The target is a bacterial DUF433 domain-containing protein, possibly just one domain of it.

Target sequence: MTTITDIGTLINHNPEIHGGCPIIAGTGVTVRRIAIWYKQGYSAEEIADQISHLTLAQVYAALAYYHANRDQIDADIAAEEAEGDRLEKLHKTQKLS

The site combines helices with neighbouring loops, and the binder is an antibody Fv, numbered sequentially along each chain.

Starting design: VH: QITLKESGPTLVKPTQTLTLTCTFSGFSISAFGIGASWIRQPPGKALEWLASIYSNDKKKNNPSLKSRLTVTKDTSKNQVVLTMTNMDPVDTATYYCARIKEDDDYVDILDIWGQGTLVTVSS VL: DIQMTQSPSSLSTSVGDRVTITCRASQDIRNLLAWYQQKPGKAPKLLIYAASKLQSGVASRFSGSGSGTDFTFTISSLQPEDVATYFCQQSRGGLFTFGQGTKLEIK

In silico complex, binder last:
Amino acid sequence: MTTITDIGTLINHNPEIHGGCPIIAGTGVTVRRIAIWYKQGYSAEEIADQISHLTLAQVYAALAYYHANRDQIDADIAAEEAEGDRLEKLHKTQKLS
Amino acid sequence: QITLKESGPTLVKPTQTLTLTCTFSGFSISAFGIGASWIRQPPGKALEWLASIYSNDKKKNNPSLKSRLTVTKDTSKNQVVLTMTNMDPVDTATYYCARIKEDDDYVDILDIWGQGTLVTVSS
Amino acid sequence: DIQMTQSPSSLSTSVGDRVTITCRASQDIRNLLAWYQQKPGKAPKLLIYAASKLQSGVASRFSGSGSGTDFTFTISSLQPEDVATYFCQQSRGGLFTFGQGTKLEIK
């Protein structure tokens, strides 16, 4: 007996998780997280090996979604990075007391 | 409160098989993004990673020791078990279990460690 | 098989001094590096992960930097309670390798 996966079901949106941004279905892992690893030069195989609770199919689905929606996902990555920088500066300023 | 506790024999003879159990309290070994690692430290020496097991049953072993190591988990008891064959006096060390948590950047983080158990291999 | 070389092996300095410890990986590990503190008779405690991110509950005088093969751990102003051995650890591919450690003492 052969089970066939509909690839479209591997990525979904849940309004209660990360504000409804695209995630790997059944997980809390965002497409944005997978895209960040990919842009750092990791292959899909390396990403699946590093994030051991994901399958290779889940990683490839996230990457396909990323490439189909690059402008939005890249904007989300930039916004997250800018917020992280802001919080780091705030922490250092508070520590100088 | 989250804790890990190593248990097993503290003295084994050369050639015997060591079996160590790590018992998790305050969280489930089956939780998403969670795993466990075994690490040892010979007296006065560096830490050496032995093996890891994840909630989805993926396993990774130190390549230099992989023929000697088996790691399994018992979800019903919330435990992880290490078996190491053909023990030798050079294997005398403190054995730690530690929780793997994949967080933020999806980096394997050993964020919580047990207190360790000293295992002496001697005749 | 990724080897981590840590230096110095030991360090003795004064309270209030800046402490710098380095780790070098035998191959590129991107930012997959953590720093641990271990006091005698105790298990290691995670301080820094992803090369530069401070673990929750860890004092801000601890910091890390680097990527690729060269990494630096810094204590901005040494405190008496910081006497310990410090280790780096790489995690590329979920295969862990530790540095040999740096024993830090107060003069």

At the outset, the heavy chain meets target loop residues T27, V29 and I51 to L54, along with helical R33, W37 and D49. The light chain reaches target W37, Q40, Y42 and Q50. Every structure and binding effect here is a computed best guess, and none has been measured.

## Mutant 1

Problem: With heavy-chain Y54Q and light-chain S91Q, is the predicted complex more or less stable?

Solution: Less stable, so the starting design remains the running best. Originally, heavy-chain Y54 in CDR-H2 rests against target S52, and the backbone of light-chain S91 in CDR-L3 hydrogen-bonds to target Q50. The mutant cannot be placed reliably, and neither edit can be singled out.

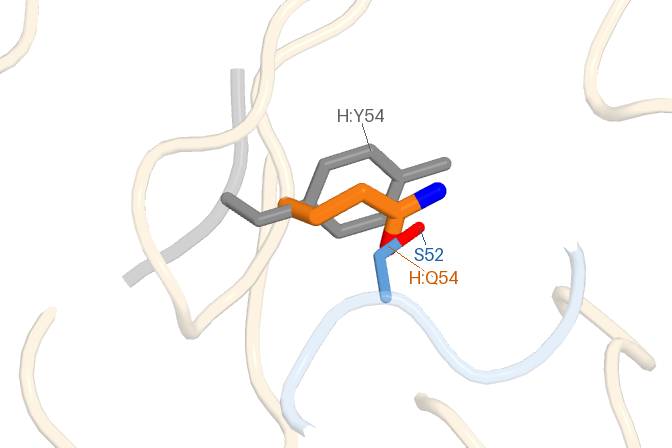
Heavy-chain Y54Q near target S52, overlaid on the earlier pose, with the old side chain gray, the new one orange and the target blue. Each close-up shows one of several predicted models, with close polar atoms joined by dashes; the text follows the consensus of the predictions, so the two can differ.

## Mutant 2

Problem: True or false: heavy-chain D105Y/V107M boosts predicted affinity.

Solution: False; it stays about level, and the pair is dropped. In CDR-H3, position 105 trades a salt bridge with target R33 and a backbone hydrogen bond to W37 for packing against R33 and a hydrogen bond to E80. Heavy-chain M107 only grazes target W37 and Q50, where valine had no lasting contact, and heavy-chain E102 leaves target I51. Gains and losses may cancel.

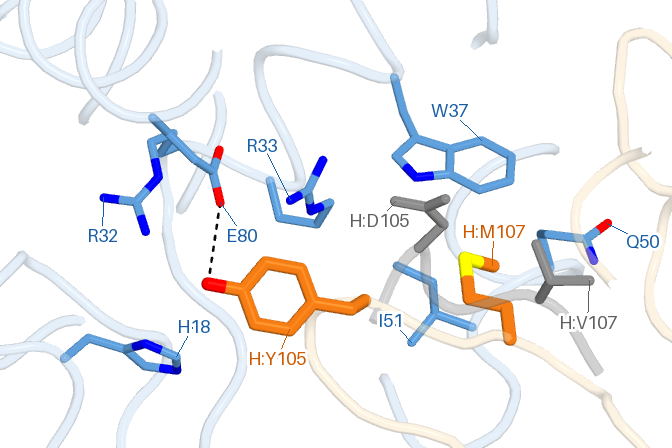
Heavy-chain D105Y/V107M with target R33, W37, Q50 and E80.

## Mutant 3

Problem: Is heavy-chain Y54D a gain, a loss or neutral for predicted binding?

Solution: A loss. The ring that lay against target S52 gives way to a short, charged side chain. Lost packing is a plausible cause, but the mutant's placement is too uncertain to reveal its contacts.

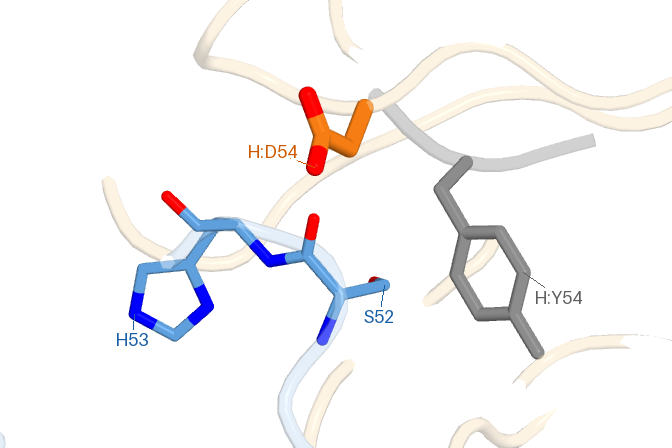
Heavy-chain Y54D beside target S52 and H53.

## Mutant 4

Problem: How would you describe the expected impact of heavy-chain F32D on binding?

Solution: Positive, most likely, and the edit joins the running best. In CDR-H1, phenylalanine touched target T27, V29 and H53, whereas aspartate keeps only T27 of these. Elsewhere, heavy-chain N56 gains contact with target H53, and heavy-chain D104 meets target H18 and hydrogen-bonds to the T30 backbone, while heavy-chain Y106 loses target V29. A smaller, polar residue may let the surrounding loops settle better.

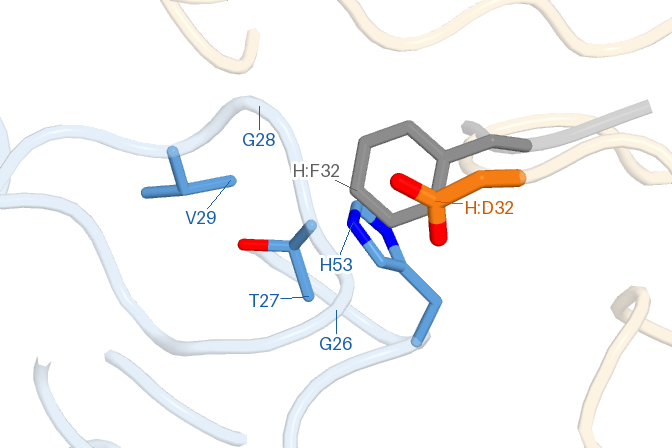
Heavy-chain F32D with target T27, G28, V29 and H53.

## Mutant 5

Problem: Is modelled binding better after heavy-chain Y106L, or not?

Solution: Better, yes, and the edit is kept. In the running best, this CDR-H3 tyrosine has no persistent contact, but leucine nestles among target V29, R33, W37 and I51. Its compact, branched shape probably suits this largely hydrophobic patch. Heavy-chain E102 gains packing with target H53, and the heavy-chain D105 backbone bonds to target W37, although heavy-chain D104 releases target H18 and T30.

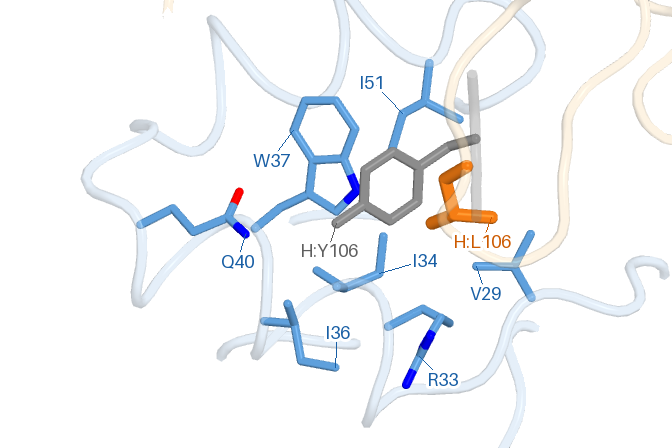
Heavy-chain Y106L among target V29, R33, W37 and I51.

## Mutant 6

Problem: If heavy-chain D32S/N56T goes in, is the modelled complex more or less stable?

Solution: Less stable. Heavy-chain D32 now touches target T27 and hydrogen-bonds to the G28 backbone, and serine holds neither contact. In CDR-H2, threonine stays against target H53 but lacks asparagine's hydrogen bonds to the S52 and H53 backbone. Either loss could account for the result.

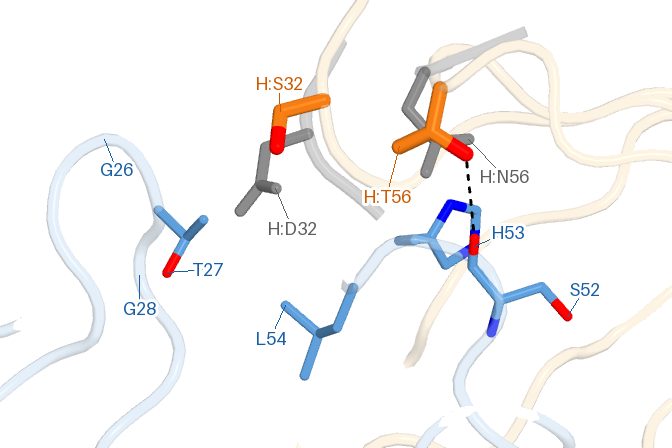
Heavy-chain D32S/N56T with target T27, G28, S52 and H53.

## Mutant 7

Problem: True or false: heavy-chain A31T/E102F raises predicted affinity.

Solution: True, it goes up, and both edits are carried forward. In CDR-H3, phenylalanine gives up glutamate's hydrogen bond to target H53 but lies against both I51 and H53. Position 31 in CDR-H1 makes no sustained contact before or after. Nonpolar packing at 102 is the likelier explanation, though the paired edits prevent assigning credit.

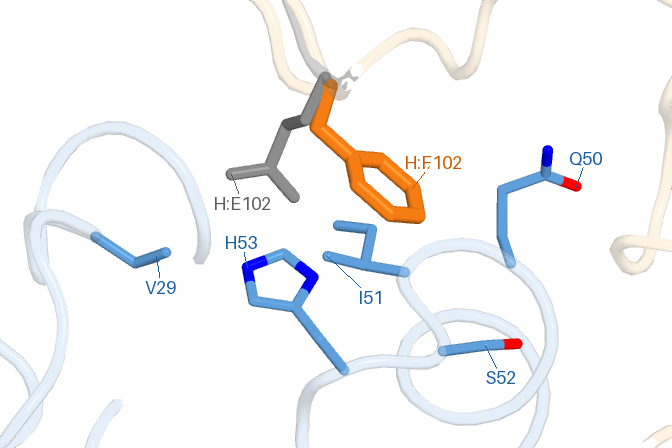
Heavy-chain E102F beside target I51 and H53.

## Mutant 8

Problem: Is heavy-chain F102D with light-chain R92K a gain, a loss or neutral for computed binding?

Solution: A loss. Aspartate keeps target H53 but loses I51, while light-chain position 92 in CDR-L3 only brushes the target either way. Heavy-chain L106 also loses target V29 and R33, and heavy-chain D105 loses its bond to target W37. New contacts from heavy-chain D32 and D104 apparently fail to compensate.

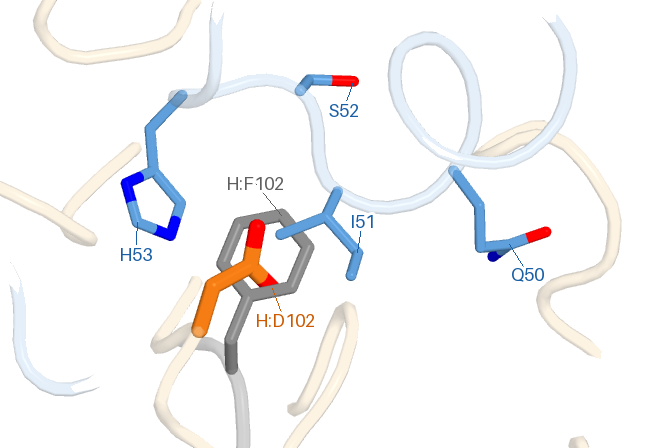
Heavy-chain F102D with target Q50, I51, S52 and H53.

## Mutant 9

Problem: What impact is heavy-chain K58Y predicted to have on binding?

Solution: Strongly negative, most likely. This CDR-H2 lysine lies along target S52 and hydrogen-bonds to the backbone of A48 and L54. Tyrosine touches only target H53, and the antibody adopts a different pose. Lysine's flexible reach and its ability to donate several hydrogen bonds may help fix the orientation.

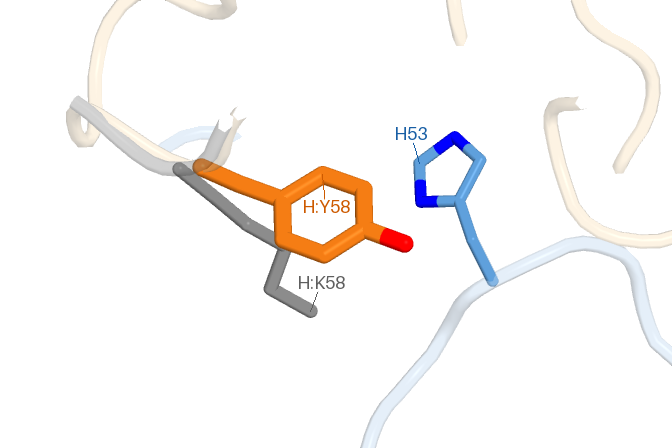
Heavy-chain K58Y near target H53, with the old binder overlaid on the new pose.

## Mutant 10

Problem: Is predicted binding better after heavy-chain F102D alone, or not?

Solution: No, it is worse even without the light-chain edit. Contact with target I51 disappears again, and heavy-chain L106 loses target V29. Heavy-chain D105 loses its links to target R33 and W37, while heavy-chain D104 takes over the R33 salt bridge but approaches the like-charged target E80. The ring at 102 seems to support the seating of the whole loop.

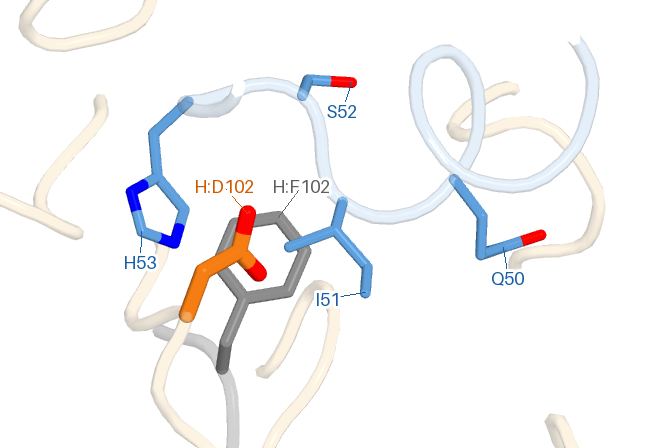
Heavy-chain F102D beside target I51 and H53.

## Mutant 11

Problem: With only heavy-chain D32S, is the computed complex more or less stable?

Solution: About equally stable, so D32 stays. Serine merely skims target G26, T27 and H53, giving up aspartate's packing with T27 and hydrogen bond to G28. Those contacts appear dispensable. This points toward heavy-chain N56T as the harmful edit in mutant 6, although the running best has changed since then.

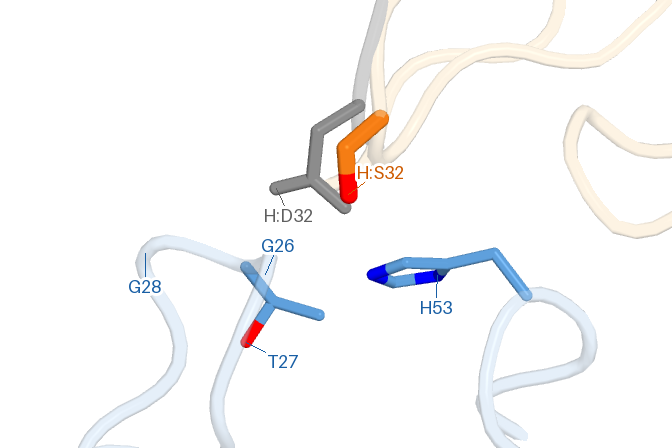
Heavy-chain D32S with target G26, T27, G28 and H53.

## Mutant 12

Problem: True or false: heavy-chain D104R/L106Y boosts expected affinity.

Solution: False; it falls sharply. Position 104 in CDR-H3 makes only glancing contact with target R33 as either residue. Tyrosine at 106 retains leucine's partners and adds target H53, so the contacts do not explain the drop. Arginine near target R33 may be repelled, and a bulky ring may fit poorly, consistent with mutant 5.

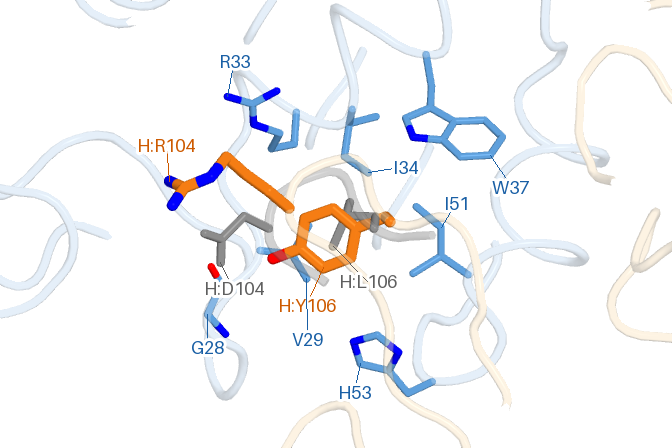
Heavy-chain D104R/L106Y with target V29, R33, W37, I51 and H53.

## Mutant 13

Problem: For modelled binding, does heavy-chain K58L count as a gain, a loss or neutral?

Solution: A loss. As with tyrosine, the pose changes and the new side chain rests against target H53. Leucine's side chain cannot hydrogen-bond to the backbone of target A48 or L54, which strengthens the inference that lysine's amino group matters.

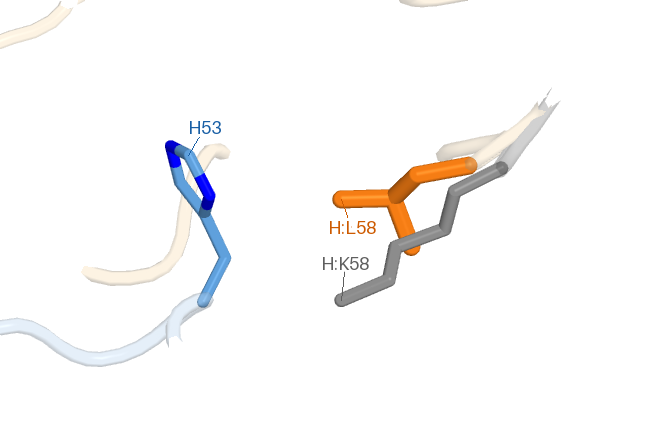
Heavy-chain K58L near target H53, with the old binder overlaid on the new pose.

## Mutant 14

Problem: How would you describe the predicted effect of heavy-chain K60Y on binding?

Solution: Very negative, most likely. In CDR-H2, lysine hydrogen-bonds to target S52 and the D49 backbone. Tyrosine bonds to D49 and leans against S52, while heavy-chain K58 gains a bond to the target S52 backbone. The size of the drop is not obvious from these contacts, but removing a positive charge near acidic D49 may contribute.

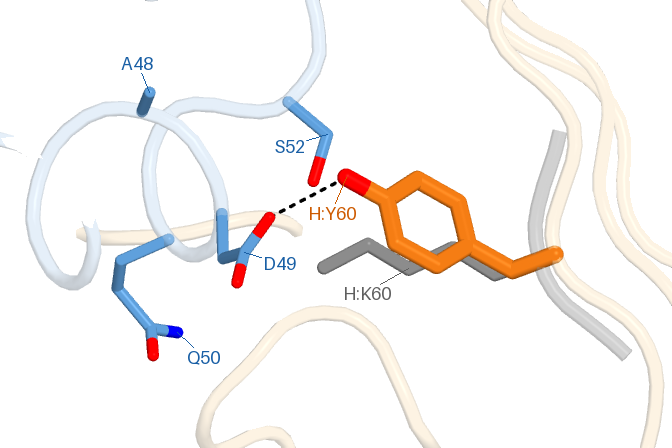
Heavy-chain K60Y beside target D49 and S52.

## Mutant 15

Problem: Is binding expected to be better after heavy-chain N56F, or not?

Solution: No, it is worse. Phenylalanine lies against target T55 and Q58, abandoning asparagine's hydrogen bonds to the S52 and H53 backbone. Heavy-chain S55 picks up contact with target H53, but added packing seems a poor substitute for those bonds, which threonine also lacks.

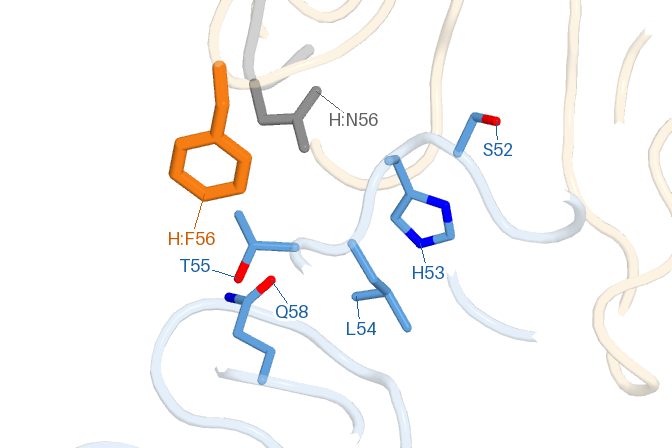
Heavy-chain N56F with target S52, H53, T55 and Q58.

## Mutant 16

Problem: If heavy-chain D105T goes in, is the predicted complex more or less stable?

Solution: About equally stable, and the edit is not kept. Threonine loses the salt bridge with target R33 but preserves the hydrogen bond to W37, which comes from the binder's backbone. Together with mutant 2, this suggests that the salt bridge is not essential.

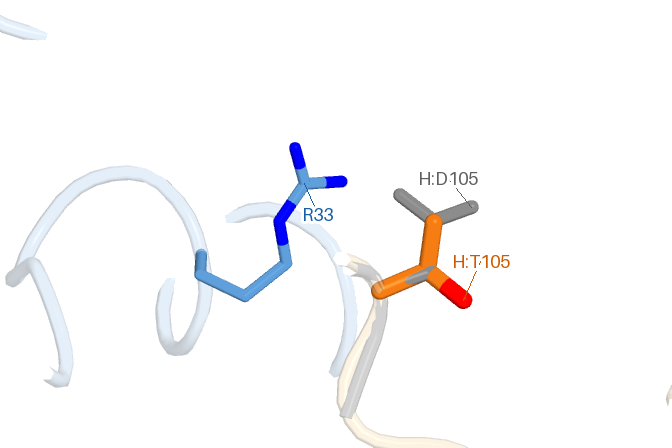
Heavy-chain D105T beside target R33.

## The overall best

The best design is mutant 7, carrying heavy-chain A31T/F32D/E102F/Y106L and an unchanged light chain. Its predicted binding is far better than that of the starting design, with moderate confidence in the modelled interface.

Final design: VH: QITLKESGPTLVKPTQTLTLTCTFSGFSISTDGIGASWIRQPPGKALEWLASIYSNDKKKNNPSLKSRLTVTKDTSKNQVVLTMTNMDPVDTATYYCARIKFDDDLVDILDIWGQGTLVTVSS VL: DIQMTQSPSSLSTSVGDRVTITCRASQDIRNLLAWYQQKPGKAPKLLIYAASKLQSGVASRFSGSGSGTDFTFTISSLQPEDVATYFCQQSRGGLFTFGQGTKLEIK

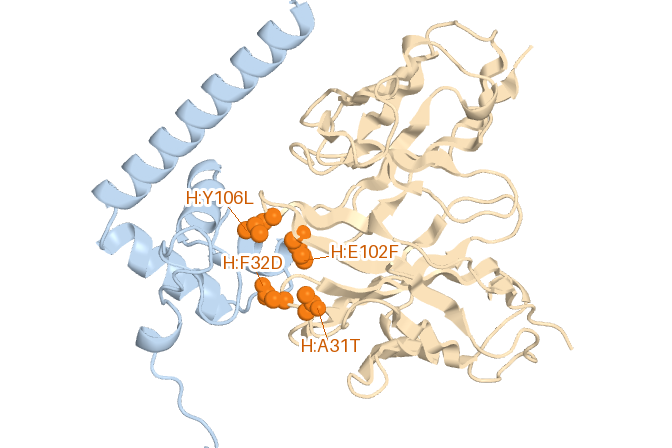
The whole final complex, with the target pale blue, the binder pale orange and the side chains of heavy-chain A31T/F32D/E102F/Y106L as orange spheres.

## What this target wants

The predictions favor a well-fitted hydrophobic centre in CDR-H3: leucine at heavy-chain 106 against target V29, R33, W37 and I51, and phenylalanine at heavy-chain 102 against target I51 and H53. Heavy-chain 32 does well with a small polar residue, either aspartate or serine, and heavy-chain 105 tolerates losing its charge.

They also favor leaving CDR-H2 intact. Heavy-chain N56, K58 and K60 offer hydrogen bonds to the target backbone between A48 and L54, while heavy-chain Y54 covers target S52 and H53. Light-chain R30, L32, S91 and G93 complete the interface at target Q40, Y42 and Q50, though their individual preferences remain untested.

The predictions argue against swapping those CDR-H2 hydrogen-bond donors for aromatic or greasy side chains, putting aspartate at heavy-chain 54 or 102, and keeping the original bulky rings at heavy-chain 32 and 106.